# A minibinder against the sheet edge of an Acidobacteriota glyoxalase

The binder covers the edge of a β-sheet on a glyoxalase from an Acidobacteriota bacterium. This surface offers an open strand backbone, a hydrophobic patch, a row of basic side chains on the neighbouring strand, and the nearby N-terminus.

Target sequence: MIAQDQLNSITLSFTVNSAAKFIDFLNKAFNAQEIVRYDSPEGEVKHAKIRIGKSAVAVGEANDRWRTKPTMIYMYVEDCDAAYEQALRAGAKSISAPADMSYGDRHGGVEDEWGNQWYVATPLL

Starting minibinder, 87 residues: GKTRVHIDDVTFTASDGSRVTLRIRIEIGPRRIRLITVDLDDPDVQPIIITVNRKLLSEFPIDSLMLTQSEKDKAEVAAAKLARLLQ

The binder's fourth strand pairs with the target's edge, its I49, T51 and N53 making backbone hydrogen bonds to target D39, R37 and I35. A long binder loop and the start of a helix cover the adjoining side chains. Every structure here is a prediction, and each outcome is computed from those models, with nothing measured. Each mutant is built on and compared with the incumbent, the best design up to that point.

## The paired strand and the loop beyond it

V52I lengthens a binder strand residue that only grazes target I35 and V36. The mutant ranks level with the incumbent and is set aside. Isoleucine makes the same marginal contacts, so its extra carbon appears to add little.

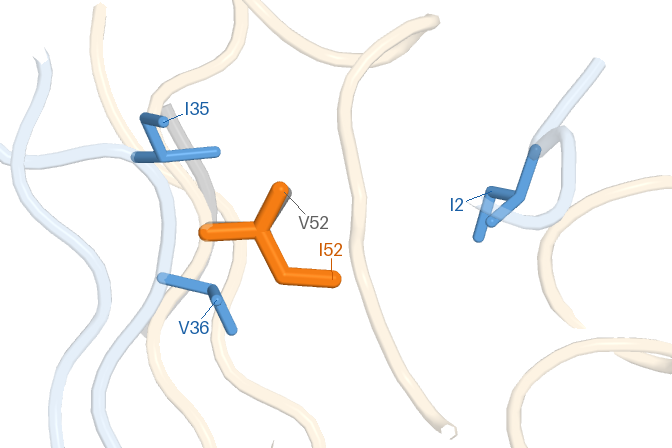
V52I is shown with target I2, I35 and V36, with the old side chain gray, the new one orange and target residues blue. Here and below, any dashes link polar atoms that lie close in one sampled model; only those that persist from model to model count as bonds in the text.

F60I replaces a binder loop phenylalanine that rests on target V36. The ranking hardly moves, and F60 stays. Isoleucine also covers V36, suggesting that this contact needs no aromatic ring, although binder E71 stops packing against target Y38.

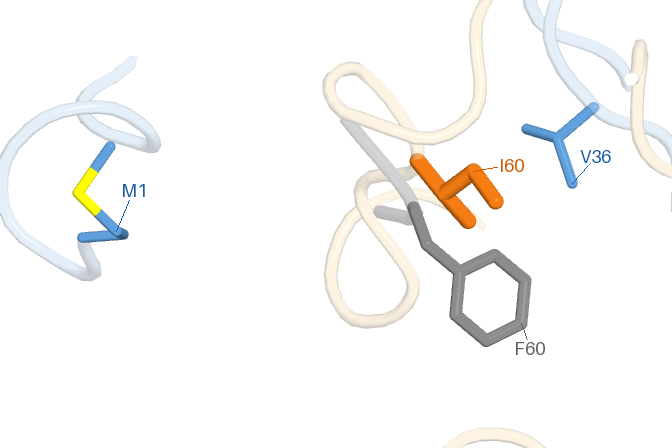
F60I appears beside target M1 and V36.

P61N changes the next binder residue, a proline lying against target A3. The result is a large predicted gain, and the mutant becomes the incumbent. Asparagine only brushes target Q6, while binder E59 gains contact with target I35. These small changes do not explain the size of the gain; removing proline's backbone constraint may let the loop settle better.

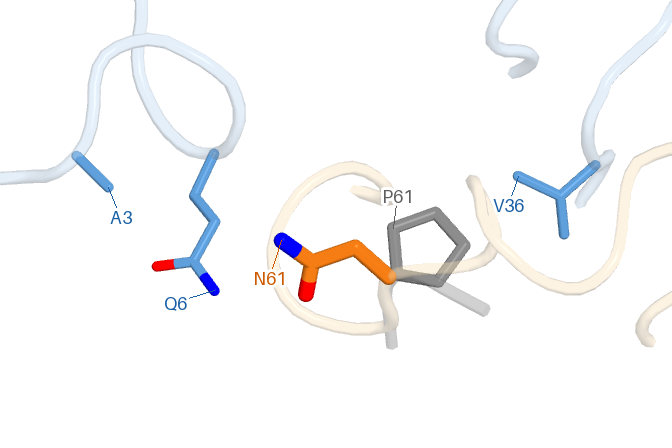
Target A3, Q6 and V36 are drawn around P61N.

R32A trims an arginine on the binder's third strand that lightly touches target E34. It scores on a par with the incumbent and is not kept. Alanine has no consistent target contact, so the arginine probably contributes little.

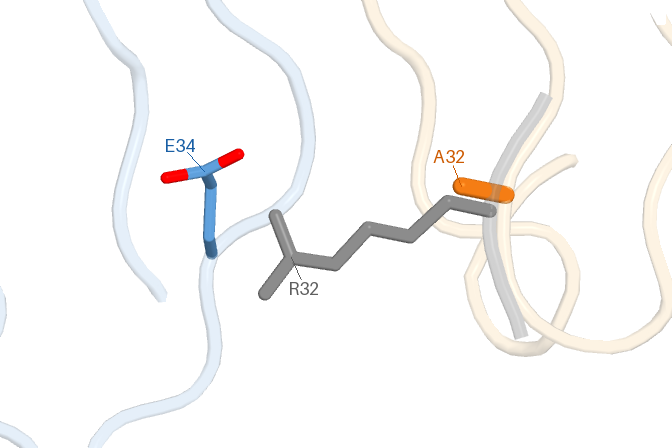
R32A is shown with target E34.

V52Y puts an aromatic ring where the binder's valine skims target I35 and V36. This mutant ranks lower. Tyrosine does pack against V36, but binder L65 loses its contact with target Y38. Since isoleucine is tolerated here, the much larger ring may be displacing the neighbouring loop.

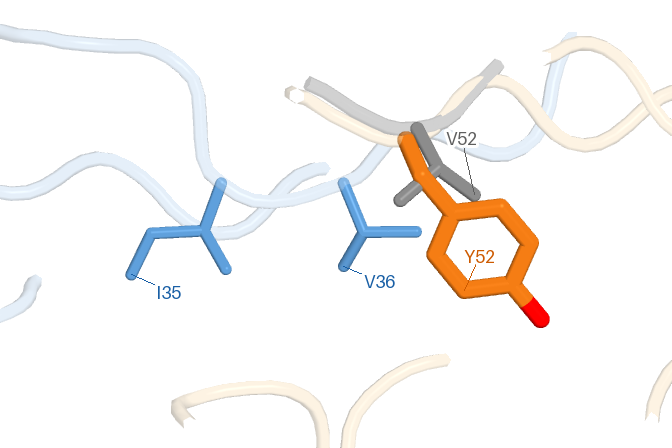
V52Y appears with target I35 and V36.

T51V swaps a hydroxyl for a methyl at a binder residue whose backbone bonds to target R37. The prediction is essentially unchanged, and T51 remains. Valine keeps that bond, as expected of a main-chain interaction, and adds packing against R37. Elsewhere, binder S64 trades a backbone hydrogen bond to target H47 for contact with target K49.

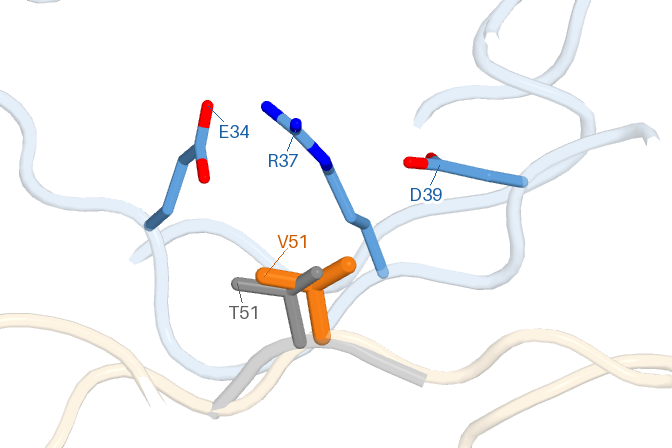
Target E34, R37 and D39 accompany T51V.

E59R reverses the charge of a binder loop glutamate that touches target I35 and forms a salt bridge with target R51. It scores below the incumbent. Arginine still lies against both residues, but now places a positive charge beside R51, probably turning attraction into repulsion.

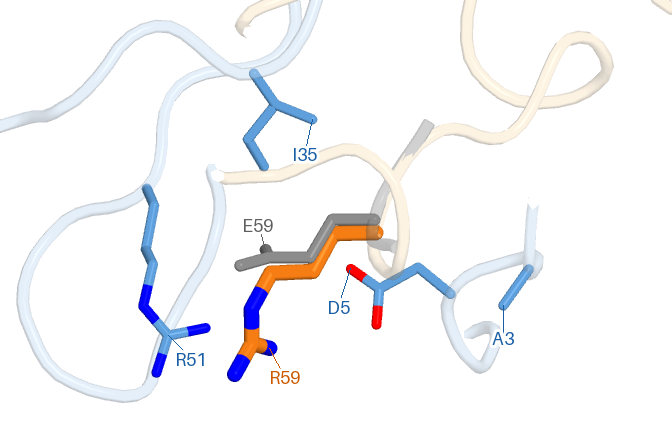
E59R is drawn among target A3, D5, I35 and R51.

L56D puts a carboxylate in place of the binder loop leucine that covers target I35. The predicted loss is large. The mutant has no reliably modelled binding position, so its contacts cannot be read. A likely cause is the cost of stripping water from a charge to set it against a hydrophobic side chain.

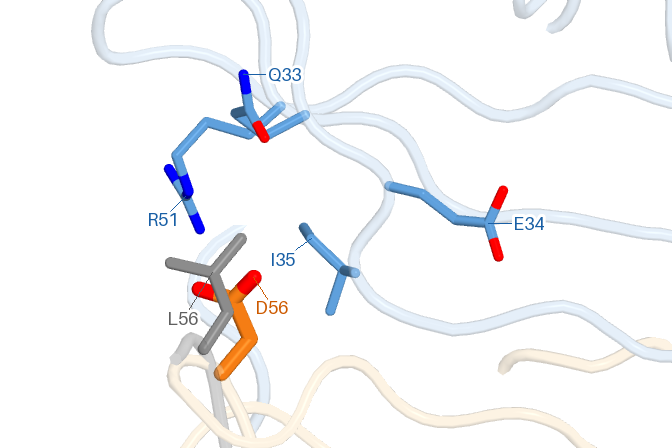
L56D is shown with target Q33, E34, I35 and R51.

## Around target Y38, K46 and K49

E71V alters a binder helix residue that both packs against target Y38 and hydrogen-bonds to it. The outcome is neutral, leaving E71 in place. Valine keeps the packing without the hydrogen bond, which suggests that the bond is dispensable.

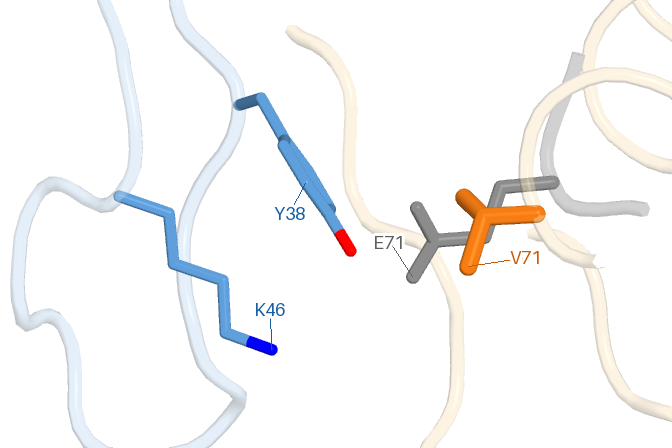
E71V appears beside target Y38 and K46.

S64D adds a charge at a binder loop position that makes a backbone hydrogen bond to target H47. It ranks higher and joins P61N in the incumbent. Aspartate retains the bond, lies against target K49 and forms a salt bridge with it. That charge pairing is the likely source of the gain.

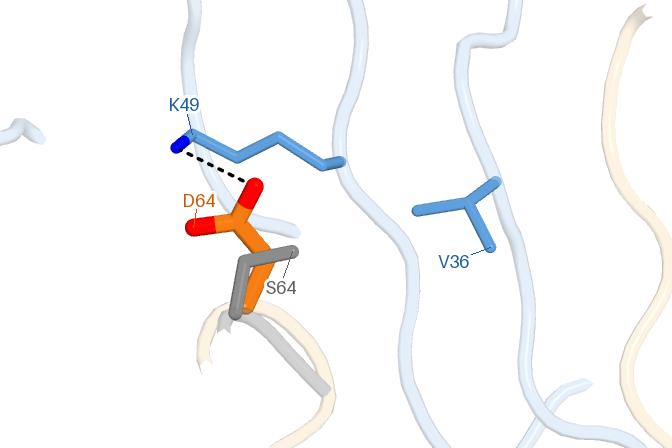
Target V36 and K49 are drawn with S64D.

E71Q removes the charge from the binder glutamate that contacts target Y38. Neither a gain nor a loss is predicted, and the mutation is dropped. Glutamine keeps the hydrogen bond but not the packing. Taken with valine, this suggests that neither contact is individually essential.

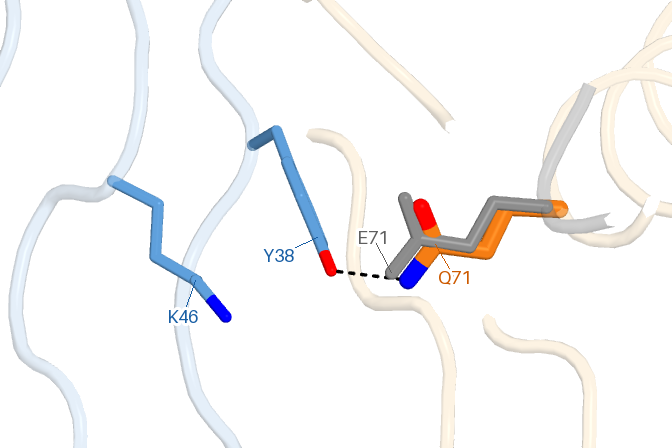
E71Q is shown with target Y38 and K46.

Q46E makes an acid of the binder loop glutamine resting on target P41. The mutant scores above the incumbent and replaces it, carrying P61N/S64D along. Glutamate stays against P41 and adds a salt bridge to target K46, which apparently outweighs the like charge of nearby target E42.

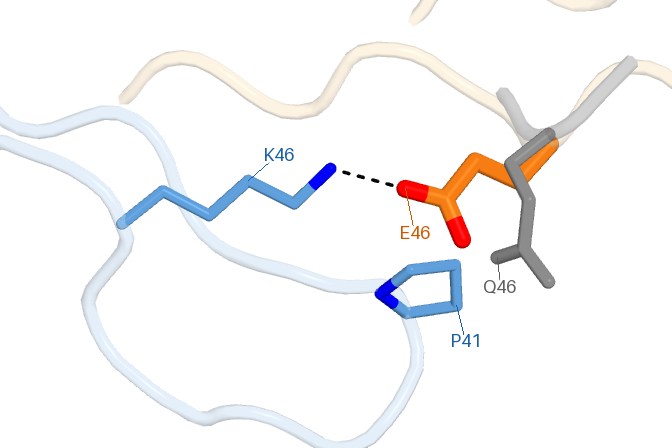
Q46E appears with target P41 and K46.

L67Y exchanges a binder loop leucine that sits against target Y38 for an aromatic residue. The two designs rank about equally, so L67 stays. Tyrosine still contacts Y38, binder I50 gains packing there too, and binder L65 reaches target H47 and A48. More contact alone evidently does not ensure a predicted gain.

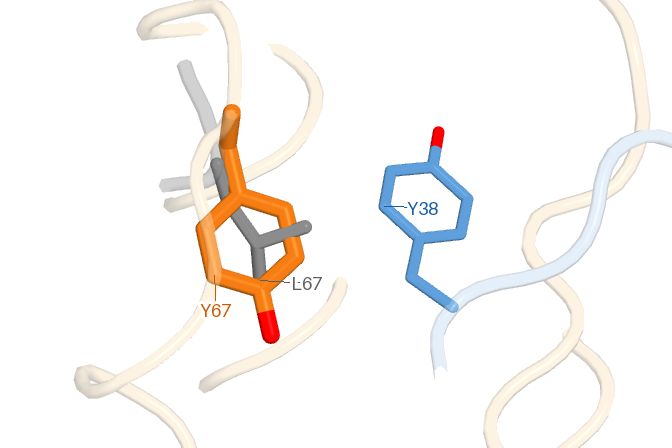
L67Y is drawn beside target Y38.

## The target's N-terminus and basic strand

L57S puts a small polar residue at a binder loop leucine that just reaches target M1 and A3. A predicted loss follows. Serine makes no lasting target contact, but the leucine's contacts seem too faint to explain the result. It may instead help the loop hold its shape.

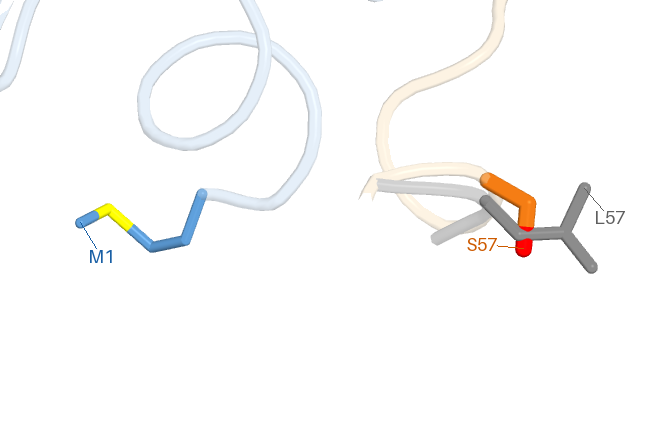
L57S is shown with target M1.

E59V places a hydrophobic residue where the binder's glutamate meets target I35 and pairs with target R51. It ranks below the incumbent. Valine keeps only the I35 contact. Both valine and arginine give up the salt bridge and lose ground, which points to the negative charge as the useful feature.

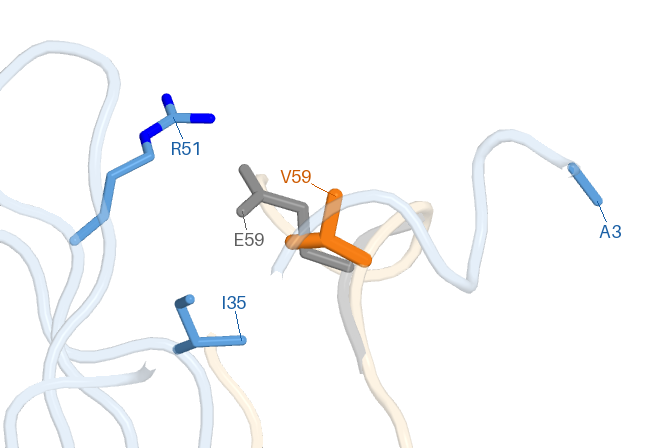
Target A3, I35 and R51 accompany E59V.

D64Y substitutes a bulky ring for the binder aspartate paired with target K49. The mutant scores far below the incumbent. Tyrosine contacts target V36 and K49 without a salt bridge, and binder I48 loses its packing against target Y38. Serine also lacks the charge, so the size of this loss may reflect crowding as well.

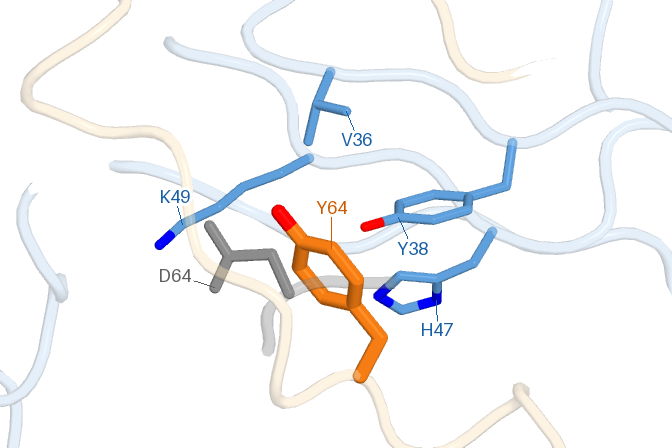
D64Y is drawn among target V36, Y38, H47 and K49.

## The middle of the target's edge strand

E71Q is made again, now with Q46E present, at the binder glutamate that packs against and hydrogen-bonds to target Y38. It scores about even and is not carried forward. Glutamine again keeps only the hydrogen bond. Binder E46 is no longer close to target E42, with no evident benefit.

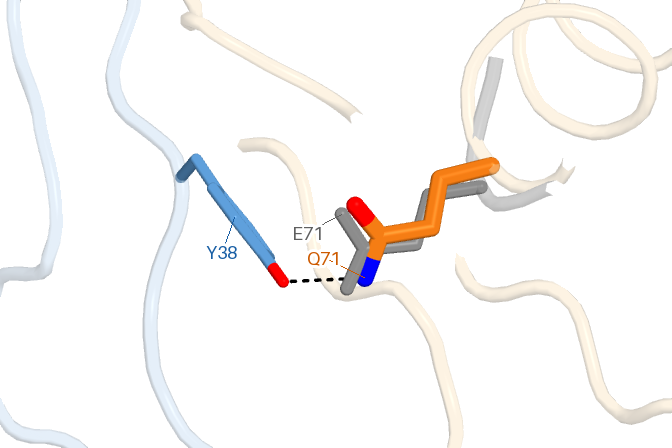
E71Q appears beside target Y38.

I50Y enlarges a binder strand residue that, in the incumbent, only grazes target V36 and R37. This mutant ranks far lower. Tyrosine reaches target Y38 and binder L65 gains contact with target H47, but packing is lost between binder I49 and target D39, and between binder L65 and target R37. The ring probably disturbs the fit of the paired strands.

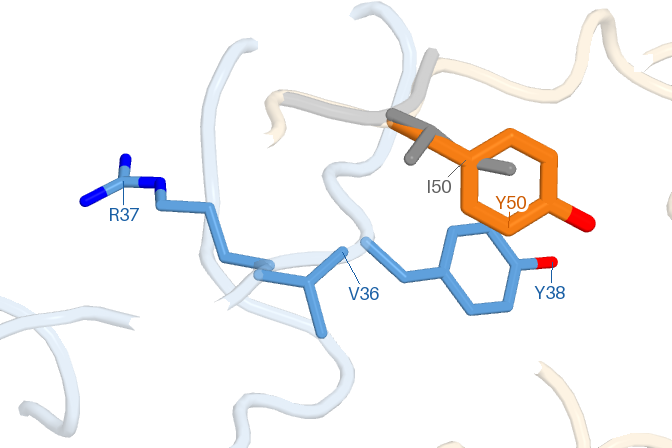
I50Y is shown with target V36, R37 and Y38.

## The whole interface

The best design overall is Q46E/P61N/S64D, which ranks far above the start and has a confidently predicted interface. In its model, binder N61 hydrogen-bonds to target D5, and the backbone of binder F60 pairs with that of target A3.

Final sequence: GKTRVHIDDVTFTASDGSRVTLRIRIEIGPRRIRLITVDLDDPDVEPIIITVNRKLLSEFNIDDLMLTQSEKDKAEVAAAKLARLLQ

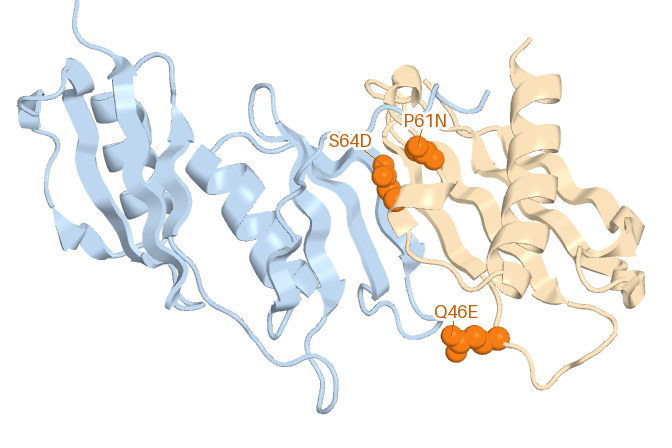
The final complex has the target in pale blue and the binder in pale orange, with orange spheres marking the side chains changed by Q46E/P61N/S64D.

The predictions favor a binder that pairs with the target's edge strand through the backbone of positions 49, 51 and 53 and covers the hydrophobic patch beside it. Binder L56 lies on target I35, binder F60 on target V36, and binder I48, L65 and L67 around target Y38. At the rim, they favor acids at binder positions 46, 59 and 64, facing target K46, R51 and K49 respectively. In the binder loop, asparagine is preferred to proline at 61, and leucine to serine at 57.

Binder positions 32, 51, 60, 67 and 71 tolerate the substitutions tried. The changes to avoid, by these predictions, are aspartate at 56, loss of the acid at 59, and tyrosine at 50, 52 or 64, where the ring gains a contact of its own while packing is lost elsewhere.